Biochemist: This site on the PTS mannose transporter subunit IIA from Sneathia mixes greasy side chains with acidic ones. How can a minibinder cover the first without burying the second unpaired?

The target is: MDKQFIVITHGKFAEGIKNSLEMLIGKQENLIAVSCYVDEKFNLEKTVKNIIEEYKDKKIVFCTDIFGGSVNNYLSSLVNDVDKFLVTGINLSLLIELVSDQENDNCNELLELSVIEARNQLKQCKKILLEESEEDF

The starting binder is: SLYELINNHGLTPEQQMAALFKMKDREMRRAGVRFAIAYNSALSEKKAKKAQGDPNAEATFERKARRAEKRLLRNGAEVVELFREALQEILS

Structure prediction before any mutation:
Amino acid sequence: MDKQFIVITHGKFAEGIKNSLEMLIGKQENLIAVSCYVDEKFNLEKTVKNIIEEYKDKKIVFCTDIFGGSVNNYLSSLVNDVDKFLVTGINLSLLIELVSDQENDNCNELLELSVIEARNQLKQCKKILLEESEEDF
Amino acid sequence: SLYELINNHGLTPEQQMAALFKMKDREMRRAGVRFAIAYNSALSEKKAKKAQGDPNAEATFERKARRAEKRLLRNGAEVVELFREALQEILS
């Protein structure tokens, strides 16, 4: 696989979402979780620099928790059209779309299409007839 | 049936995804992934219900797995057949 997915978030959200994904679609060798600021020794720039060096032969897809947060702002300075890509507002649907469609060699297209589909899955669930509720995933 | 093939051979979520990665059509693969999510979610629920002594754990799982396959069939019989063929290749 030519891509490396890095879920990187404030706190342990990254670990939780990786665990949930793995329960549903199994372990992904090219998916790692980074829990930022969980102790006083955490250094974002050093952590990201080490990731970039480790995976320099791959296309790196960074997936962050919140737009405008310190993690996403830092990573935004590193994005290019070659080997470092960024998506924010990660949720389980988005991460599953990214991983399950990763054979798409066009990373910008992968991210764009995955975001569209994940947004389609983000719903207010209203009271519905039983048959309709059983047709949902 | 597809869910019986997976269940009877103990095909893991990893093996299910390996089969799905063989499918070239994006929309067919996405439909298969949704089946895998529903199947493995129902399996997790079954394990929890059995641990709690729920006598309906197995029947509930079978109903949900059948429903997931019925939803997959709405994408066409070809999706189910391609996924089944890919799973059988994993087993061989």
């Amino acid at each position: 696989m030519d891509k490396q997915f890095i879920v990187i978030t404030h706190g342990k959200f990254a670990e939780g979402i990786k665990n949930s994904l793995e329960m549903l679609i199994g372990k992904q060798e090219n998916l790692i979780a980074v829990s930022c600021y969980v102790d006083e020794k955490f250094n974002l720039e050093k952590t990201v620099k080490n990731i970039i060096e480790e995976y320099k032969d791959k296309k790196i897809v960074f997936c962050t928790d919140i737009f405008g947060g310190s993690v996403n702002n830092y990573l935004s300075s590193l994005v290019n059209d070659v080997d470092k890509f960024l998506v924010t507002g990660i949720n389980l649907s988005l991460l599953i779309e990214l991983v399950s469609d990763q054979e798409n060699d066009n990373c910008n297209e992968l991210l764009e299409l995955s975001v569209i589909e994940a947004r389609n899955q983000l719903k207010q669930c209203k009271k519905i007839l039983l048959e309709e509720s059983e047709e949902d995933f | 049936s597809l869910y019986e093939l997976i269940n009877n051979h103990g095909l893991t979520p990893e093996q299910q995804m390996a089969a799905l990665f063989k499918m070239k059509d994006r929309e067919m693969r996405r439909a298969g992934v949704r089946f895998a999510i529903a199947y493995n979610s129902a399996l997790s629920e079954k394990k929890a219900k059995k641990a709690q002594g729920d006598p309906n754990a197995e029947a509930t799982f079978e109903r949900k797995a059948r429903r997931a396959e019925k939803r997959l069939l709405r994408n066409g019989a070809e999706v189910v057949e391609l996924f089944r063929e890919a799973l059988q290749e994993i087993l061989s």

Structural biologist: The starting binder sets its second and third helices against the target's Leu24, Ile25 and Ile96, and offers arginines to the target's Glu97, Asp101 and Glu117. All structures and effects here are computed predictions, judged at the interface rather than measured. The parent means the best design so far, and numbered residues are the binder's unless I assign them to the target.

Biochemist: What does Arg30Lys + Ile37Phe + Ala38Ser + Arg71Tyr do?

Structural biologist: It is predicted to impair binding severely, and no reliable complex emerges. In the parent, Ile37 rests against the target's Leu24 and Ile96, and Ala38 against its Phe137. A bulky ring and a hydroxyl may suit that greasy surface poorly, though neither swap is isolated.

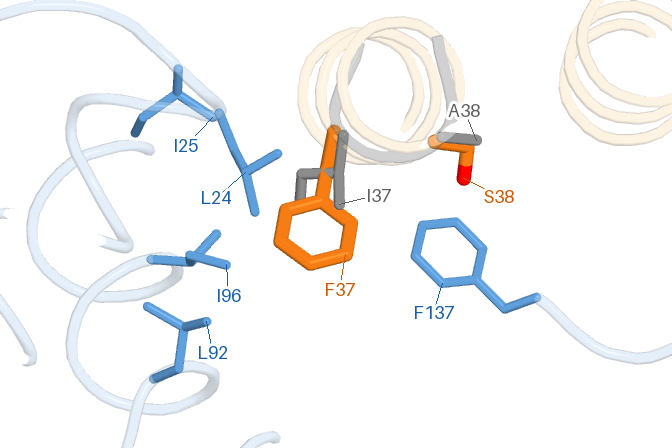
Ile37Phe and Ala38Ser near target Leu24, Ile96 and Phe137, with old side chains gray, new ones orange and target residues blue. Only one of the repeated predictions is pictured each time, with dashes for its possible hydrogen bonds; the text goes by what most predictions agree on, which may be fewer bonds.

Biochemist: And Arg30Asn + Arg67His?

Structural biologist: This mutant underperforms badly in silico, with its placement uncertain. Arg30 forms salt bridges with the target's Glu97 and Glu117, which short, neutral asparagine cannot reproduce. Arg67 only grazes the target's Glu134, so position 30 is the likelier cause.

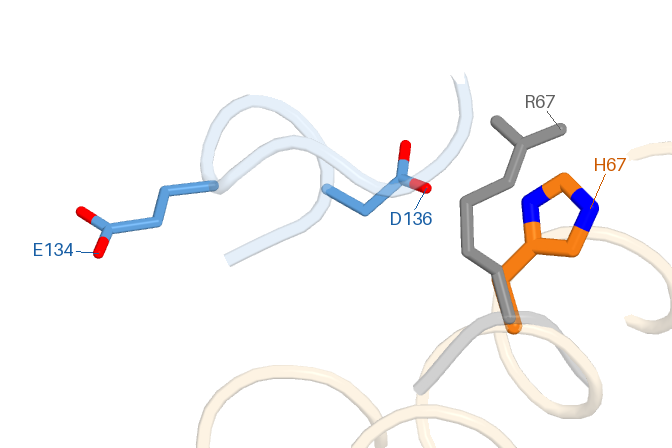
Arg67His beside target Glu134 and Asp136.

Biochemist: What about Arg34His + Asn40Trp?

Structural biologist: Predicted binding is greatly impaired, and the docking is unreliable. Arg34 hydrogen-bonds to the target's Gln121, and Asn40 to the backbone of its Leu24. Histidine may fall short, while tryptophan may be too big for the amide's place.

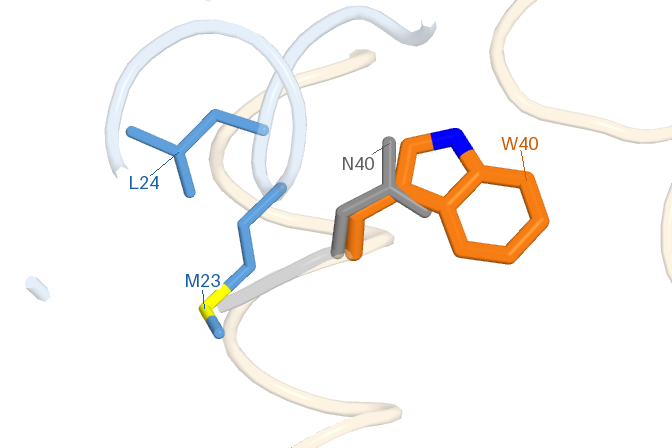
Asn40Trp beside target Met23 and Leu24.

Biochemist: How does Arg29Leu + Arg71Glu fare?

Structural biologist: It underperforms in silico. Arg29 pairs with the target's Asp101 and hydrogen-bonds to its Ser100 backbone; leucine, with no charge or donor in its side chain, merely brushes them. Glu71 gives up the bond to the target's Glu134 backbone, and Arg34 loses the target's Gln121.

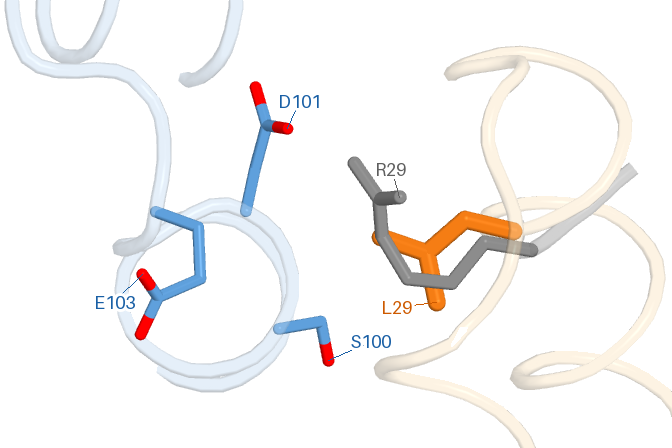
Arg29Leu near target Ser100, Asp101 and Glu103.

Biochemist: Take Pro13His + Arg30Asn + Arg34Tyr + Arg67Trp.

Structural biologist: That is predicted to impair binding heavily, leaving no trustworthy arrangement. Pro13 normally lies against the target's Ile25. Enlarging it while removing three arginines facing an acidic surface could spoil both shape and charge matching.

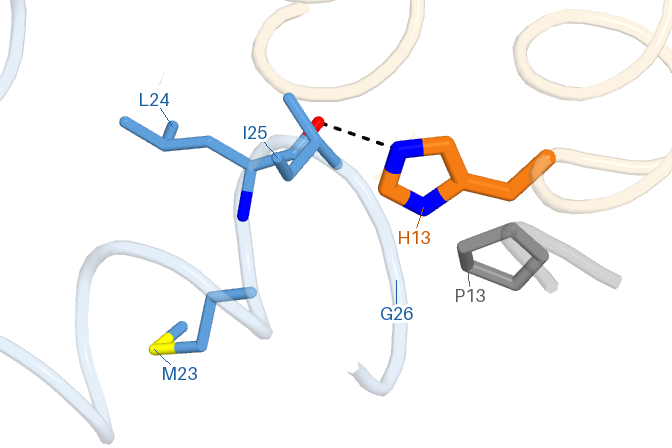
Pro13His near target Leu24, Ile25 and Gly26.

Biochemist: What happens with Phe21Ala + Lys24Tyr + Arg30Gly + Arg34Lys?

Structural biologist: It underperforms by a wide margin in silico and finds no convincing fit. Alanine removes the ring that covers the target's Ser100, while Lys24 has no lasting contact to lose. Glycine forfeits Arg30's salt bridges and may also loosen the helix.

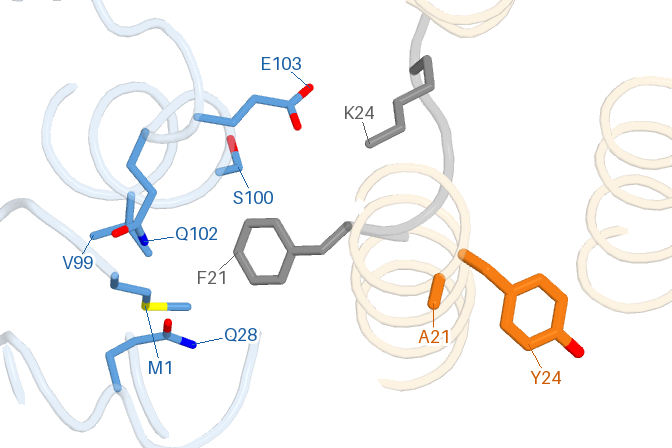
Phe21Ala and Lys24Tyr, laid onto the parent's pose, near target Ser100, Gln102 and Glu103.

Biochemist: And Ala36Pro + Arg67Glu?

Structural biologist: The pair is predicted to impair binding. Proline skims the target's Leu24 much as alanine does, but neighbouring Ile37 loses its packing there, perhaps because proline distorts the helix. Glu67 loses arginine's faint contact with the target's Glu134, a like charge.

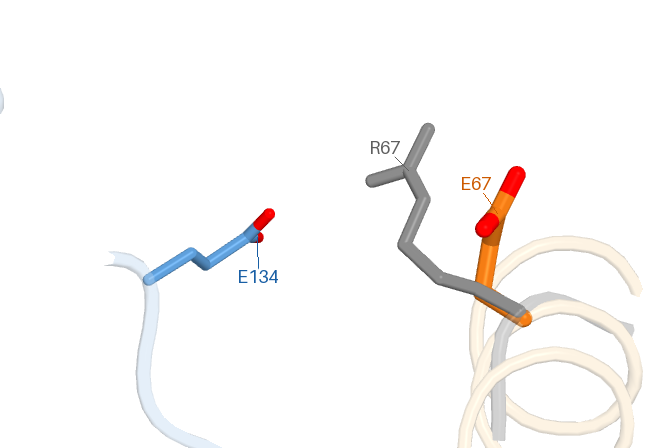
Arg67Glu beside target Glu134.

Biochemist: What of Glu14Gln + Arg29Met + Arg67Ile + Arg71Asn?

Structural biologist: In silico it underperforms drastically, with no dependable placement. Glutamine could in principle keep Glu14's hydrogen bond to the target's Lys27 backbone. I suspect the lost arginines more, especially Arg29, since methionine cannot pair with the target's Asp101.

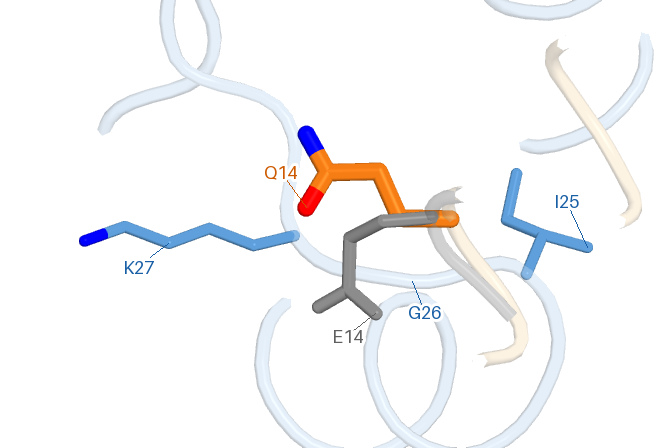
Glu14Gln near target Ile25, Gly26 and Lys27.

Biochemist: How about Glu14Asn + Arg29His + Ile37Thr + Arg63Met?

Structural biologist: Binding is predicted to be impaired. Asn14 and Thr37 keep their predecessors' contacts, and position 63 stays out of contact. His29 holds the target's Ser100 backbone but drops the salt bridge to its Asp101. Arg26, Arg30 and Arg34 also shed contacts, suggesting that the arginines depend on one another.

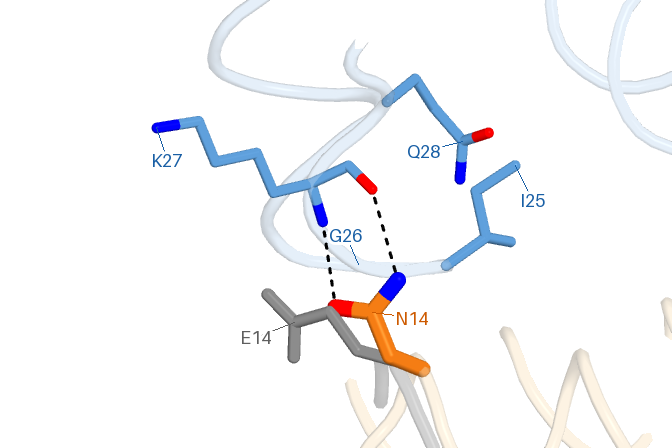
Glu14Asn near target Gly26, Lys27 and Gln28.

Biochemist: And Phe21Gln + Ile37Ser + Asn40Asp + Arg67Met?

Structural biologist: This one underperforms sharply in silico, and its position is unresolved. Serine offers little to the target's Leu24 and Ile96, where Ile37 packs. Aspartate lacks the side-chain donor that Asn40 probably uses on the target's Leu24 backbone.

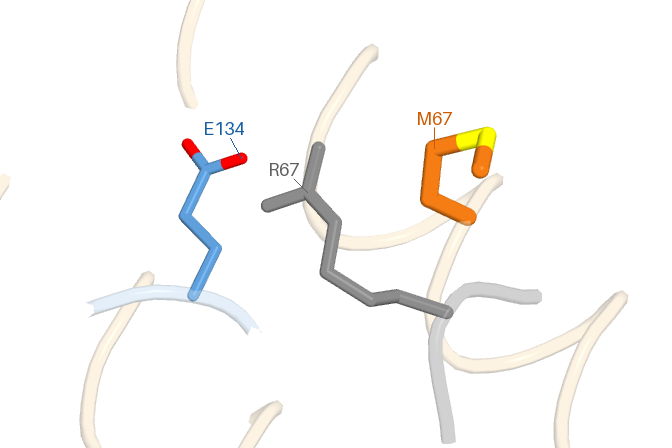
Arg67Met, laid onto the parent's pose, beside target Glu134.

Biochemist: What does Glu14Arg + Arg30Tyr give?

Structural biologist: A large predicted impairment of binding, without a credible complex. Glu14 sits close against the target's Gly26 and Lys27, where a long cation may fit poorly. Tyrosine cannot replace Arg30's salt bridges either.

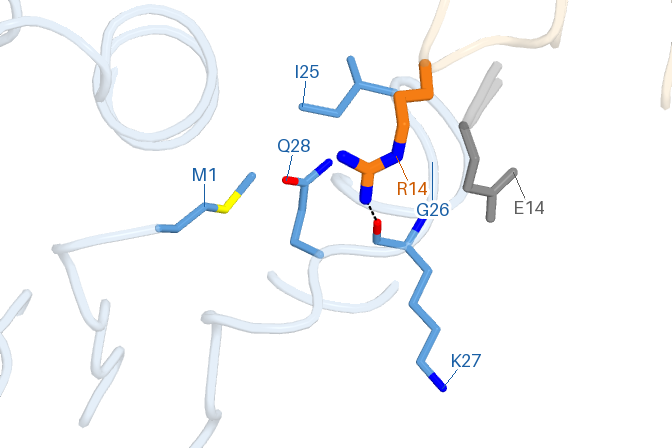
Glu14Arg near target Gly26, Lys27 and Gln28.

Biochemist: How does Phe21Lys + Arg30Gln + Ile37Val + Ser44His fare?

Structural biologist: It is predicted to improve binding and becomes the parent. Gln30 trades salt bridges for hydrogen bonds to the target's Glu97 and Ser100, and packs against its Asp101. Arg34 leaves the target's Gln121 and pairs with its Glu97, perhaps compensating. Where serine hardly reaches, His44 lies against the target's Met23 and bonds to its backbone. Val37 keeps isoleucine's greasy contacts, Lys21 moves from the target's Ser100 to graze its Met1 and Glu103, and Arg29 loses its backbone bond. No single swap can take the credit.

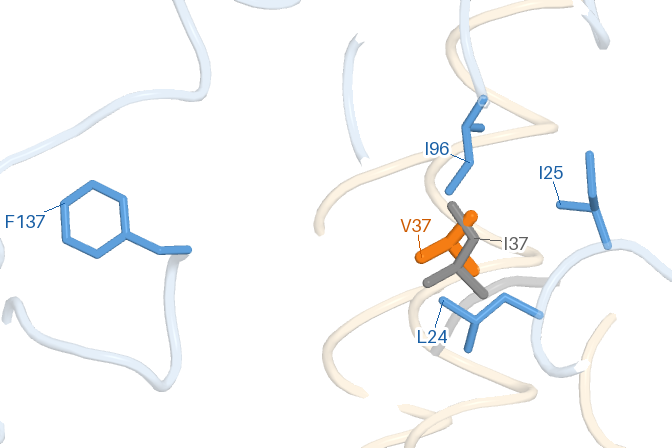
Ile37Val near target Leu24, Ile25 and Ile96.

Biochemist: What about Pro13Ile + Gln30Arg + Arg67Tyr + Arg71Leu?

Structural biologist: It underperforms markedly in silico. Ile13 touches more of the target, from its Leu24 to Gly26, but may act as a wedge: Glu14 loses its loop contacts and Val37 leaves the target's Ile96. Tyr67 and Leu71 abandon the arginines' hold on the target's tail, at its Glu134, Glu135 and Phe137. Arg30 replaces glutamine's contacts with a salt bridge to the target's Glu97, and Lys21 gains one to its Glu103, evidently too little compensation.

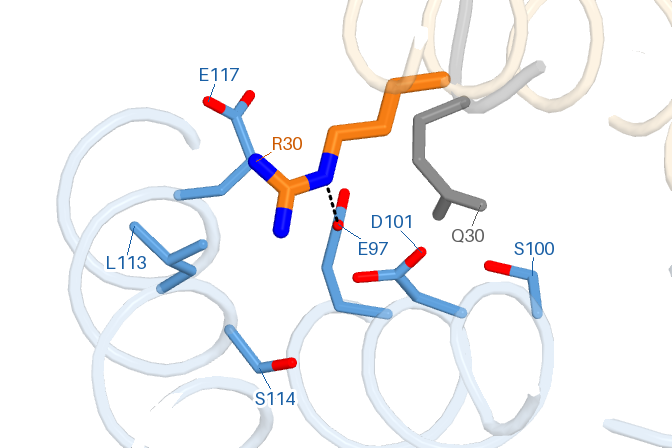
Gln30Arg near target Glu97, Ser100 and Asp101.

Biochemist: And Pro13Leu + Arg29Lys + Arg34Tyr + Lys70His?

Structural biologist: Predicted binding is severely impaired, with no clear docking. Tyrosine removes Arg34's salt bridges to the target's Glu97 and Glu117. Lys29 keeps the charge but perhaps not the geometry for the target's Asp101, and leucine may crowd Pro13's place. Lys70 has little contact to lose.

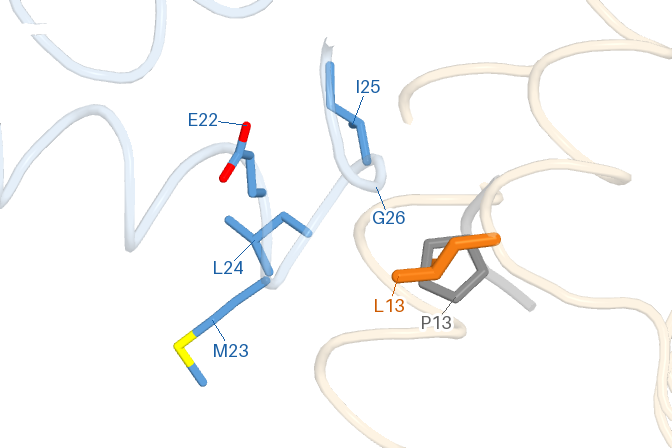
Pro13Leu near target Leu24, Ile25 and Gly26.

Biochemist: Take Pro13Ala + Lys21Met + Arg29Ile + Val37Leu.

Structural biologist: This mutant also underperforms greatly in silico and cannot be placed reliably. Isoleucine eliminates Arg29's salt bridge to the target's Asp101. Alanine and leucine remain nonpolar, but may not match how Pro13 fits the target's Ile25, or Val37 its Leu24 and Ile96.

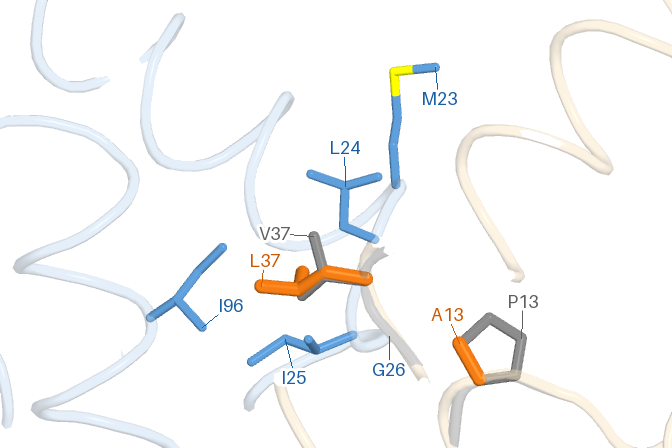
Val37Leu and Pro13Ala, laid onto the parent's pose, near target Leu24, Ile25 and Ile96.

Biochemist: What does Glu14Asn + Ala36Val do?

Structural biologist: It outperforms the parent in silico, and both swaps carry forward. Asn14 keeps glutamate's contacts with the target's Gly26 and Lys27 backbone. Where alanine just skims the target's Leu24, valine packs against its Ile25, and Met17 gains contact with its Ser100. Fuller greasy packing is a plausible reason. Glu14Asn also appears in an earlier losing mutant, so its companions matter.

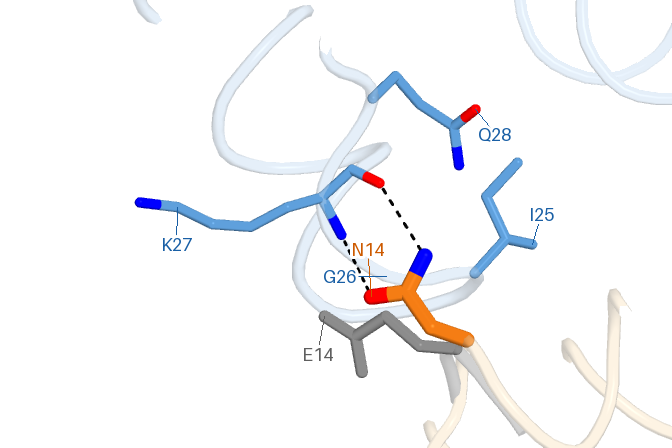
Glu14Asn near target Ile25, Gly26 and Lys27.

Biochemist: How about Arg26Tyr + Arg29Asn + Gln30Arg + Ala38Val?

Structural biologist: That is predicted to impair binding substantially. Tyr26 still packs against the target's Asp101 and Leu113, but neither it nor Asn29 keeps a salt bridge to that aspartate, which probably matters. Arg30 exchanges glutamine's hydrogen bonds for pairing with the target's Glu117, and Val38 loses the target's Phe137.

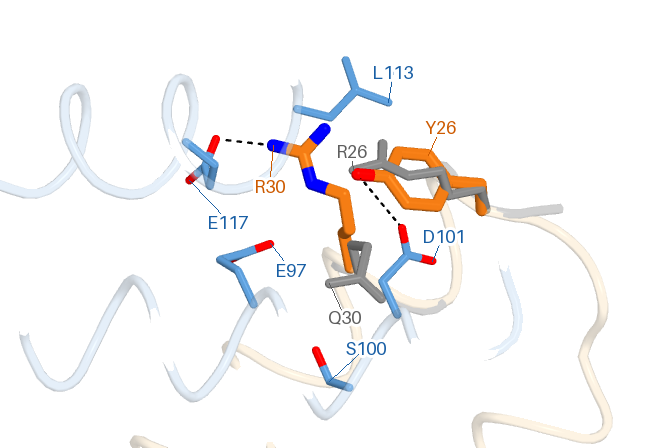
Arg26Tyr and Gln30Arg near target Glu97, Asp101, Leu113 and Glu117.

Biochemist: And Met23Ile + Ser41Ala + Lys50Glu + Arg67Gln?

Structural biologist: Binding is predicted to improve, making this the parent. Positions 23 and 50 make no lasting target contact before or after. Ala41 gives up serine's packing on the target's Phe137 and grazes its Leu24, while Gln67 lets go of its Glu135. These contacts do not explain the gain.

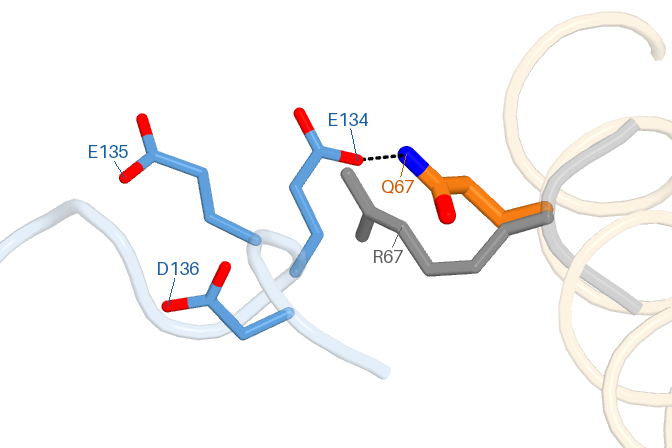
Arg67Gln near target Glu134, Glu135 and Asp136.

Biochemist: What happens with Asn14His + Gln30Asp + Arg34Ile + Ala41Glu?

Structural biologist: It underperforms dramatically in silico, with no reliable complex. Aspartate replaces Gln30's neutral amide beside the target's Glu97 and Asp101, and isoleucine removes Arg34's salt bridge to its Glu117, so repulsion seems likely. His14 and Glu41 may also sit poorly against the target's Gly26 and Leu24, respectively.

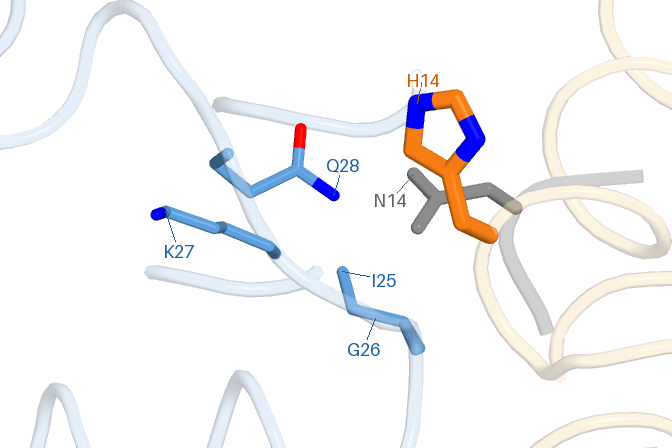
Asn14His near target Gly26, Lys27 and Gln28.

Biochemist: Which design comes out best, then?

Structural biologist: The one carrying Glu14Asn + Phe21Lys + Met23Ile + Arg30Gln + Ala36Val + Ile37Val + Ser41Ala + Ser44His + Lys50Glu + Arg67Gln. It far outperforms the start in silico, with a confidently predicted interface.

Its sequence is: SLYELINNHGLTPNQQMAALKKIKDREMRQAGVRFVVAYNAALHEKKAKEAQGDPNAEATFERKARQAEKRLLRNGAEVVELFREALQEILS

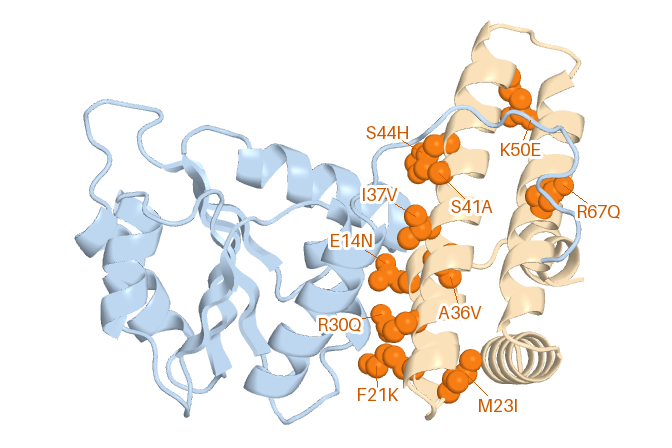
The whole final complex, with the target pale blue, the binder pale orange and side chains differing from the start as orange spheres.

Biochemist: So what does this target want from a binder?

Structural biologist: The predictions favor positive charges around its acidic patch: Arg26 for the target's Glu97 and Asp101, Arg29 for its Asp101, Arg34 for its Glu117 and Lys21 for its Glu103. Among them sits neutral Gln30, hydrogen-bonding to the target's Glu97 and Ser100.

They also favor modestly sized nonpolar side chains: Pro13 and Met17 on the target's Ile25, Val33 on its Ser100 and Val37 on its Ile96. Polar Asn14, Asn40 and His44 anchor the target's backbone at its Lys27, Leu24 and Met23. Contact with the target's tail looks dispensable.

They disfavor replacing Pro13, Arg29 or Arg34, putting aromatic bulk at 37 or 40, proline at 36, or acids at 30 or 40. Because the swaps always come in groups, these preferences remain inferences.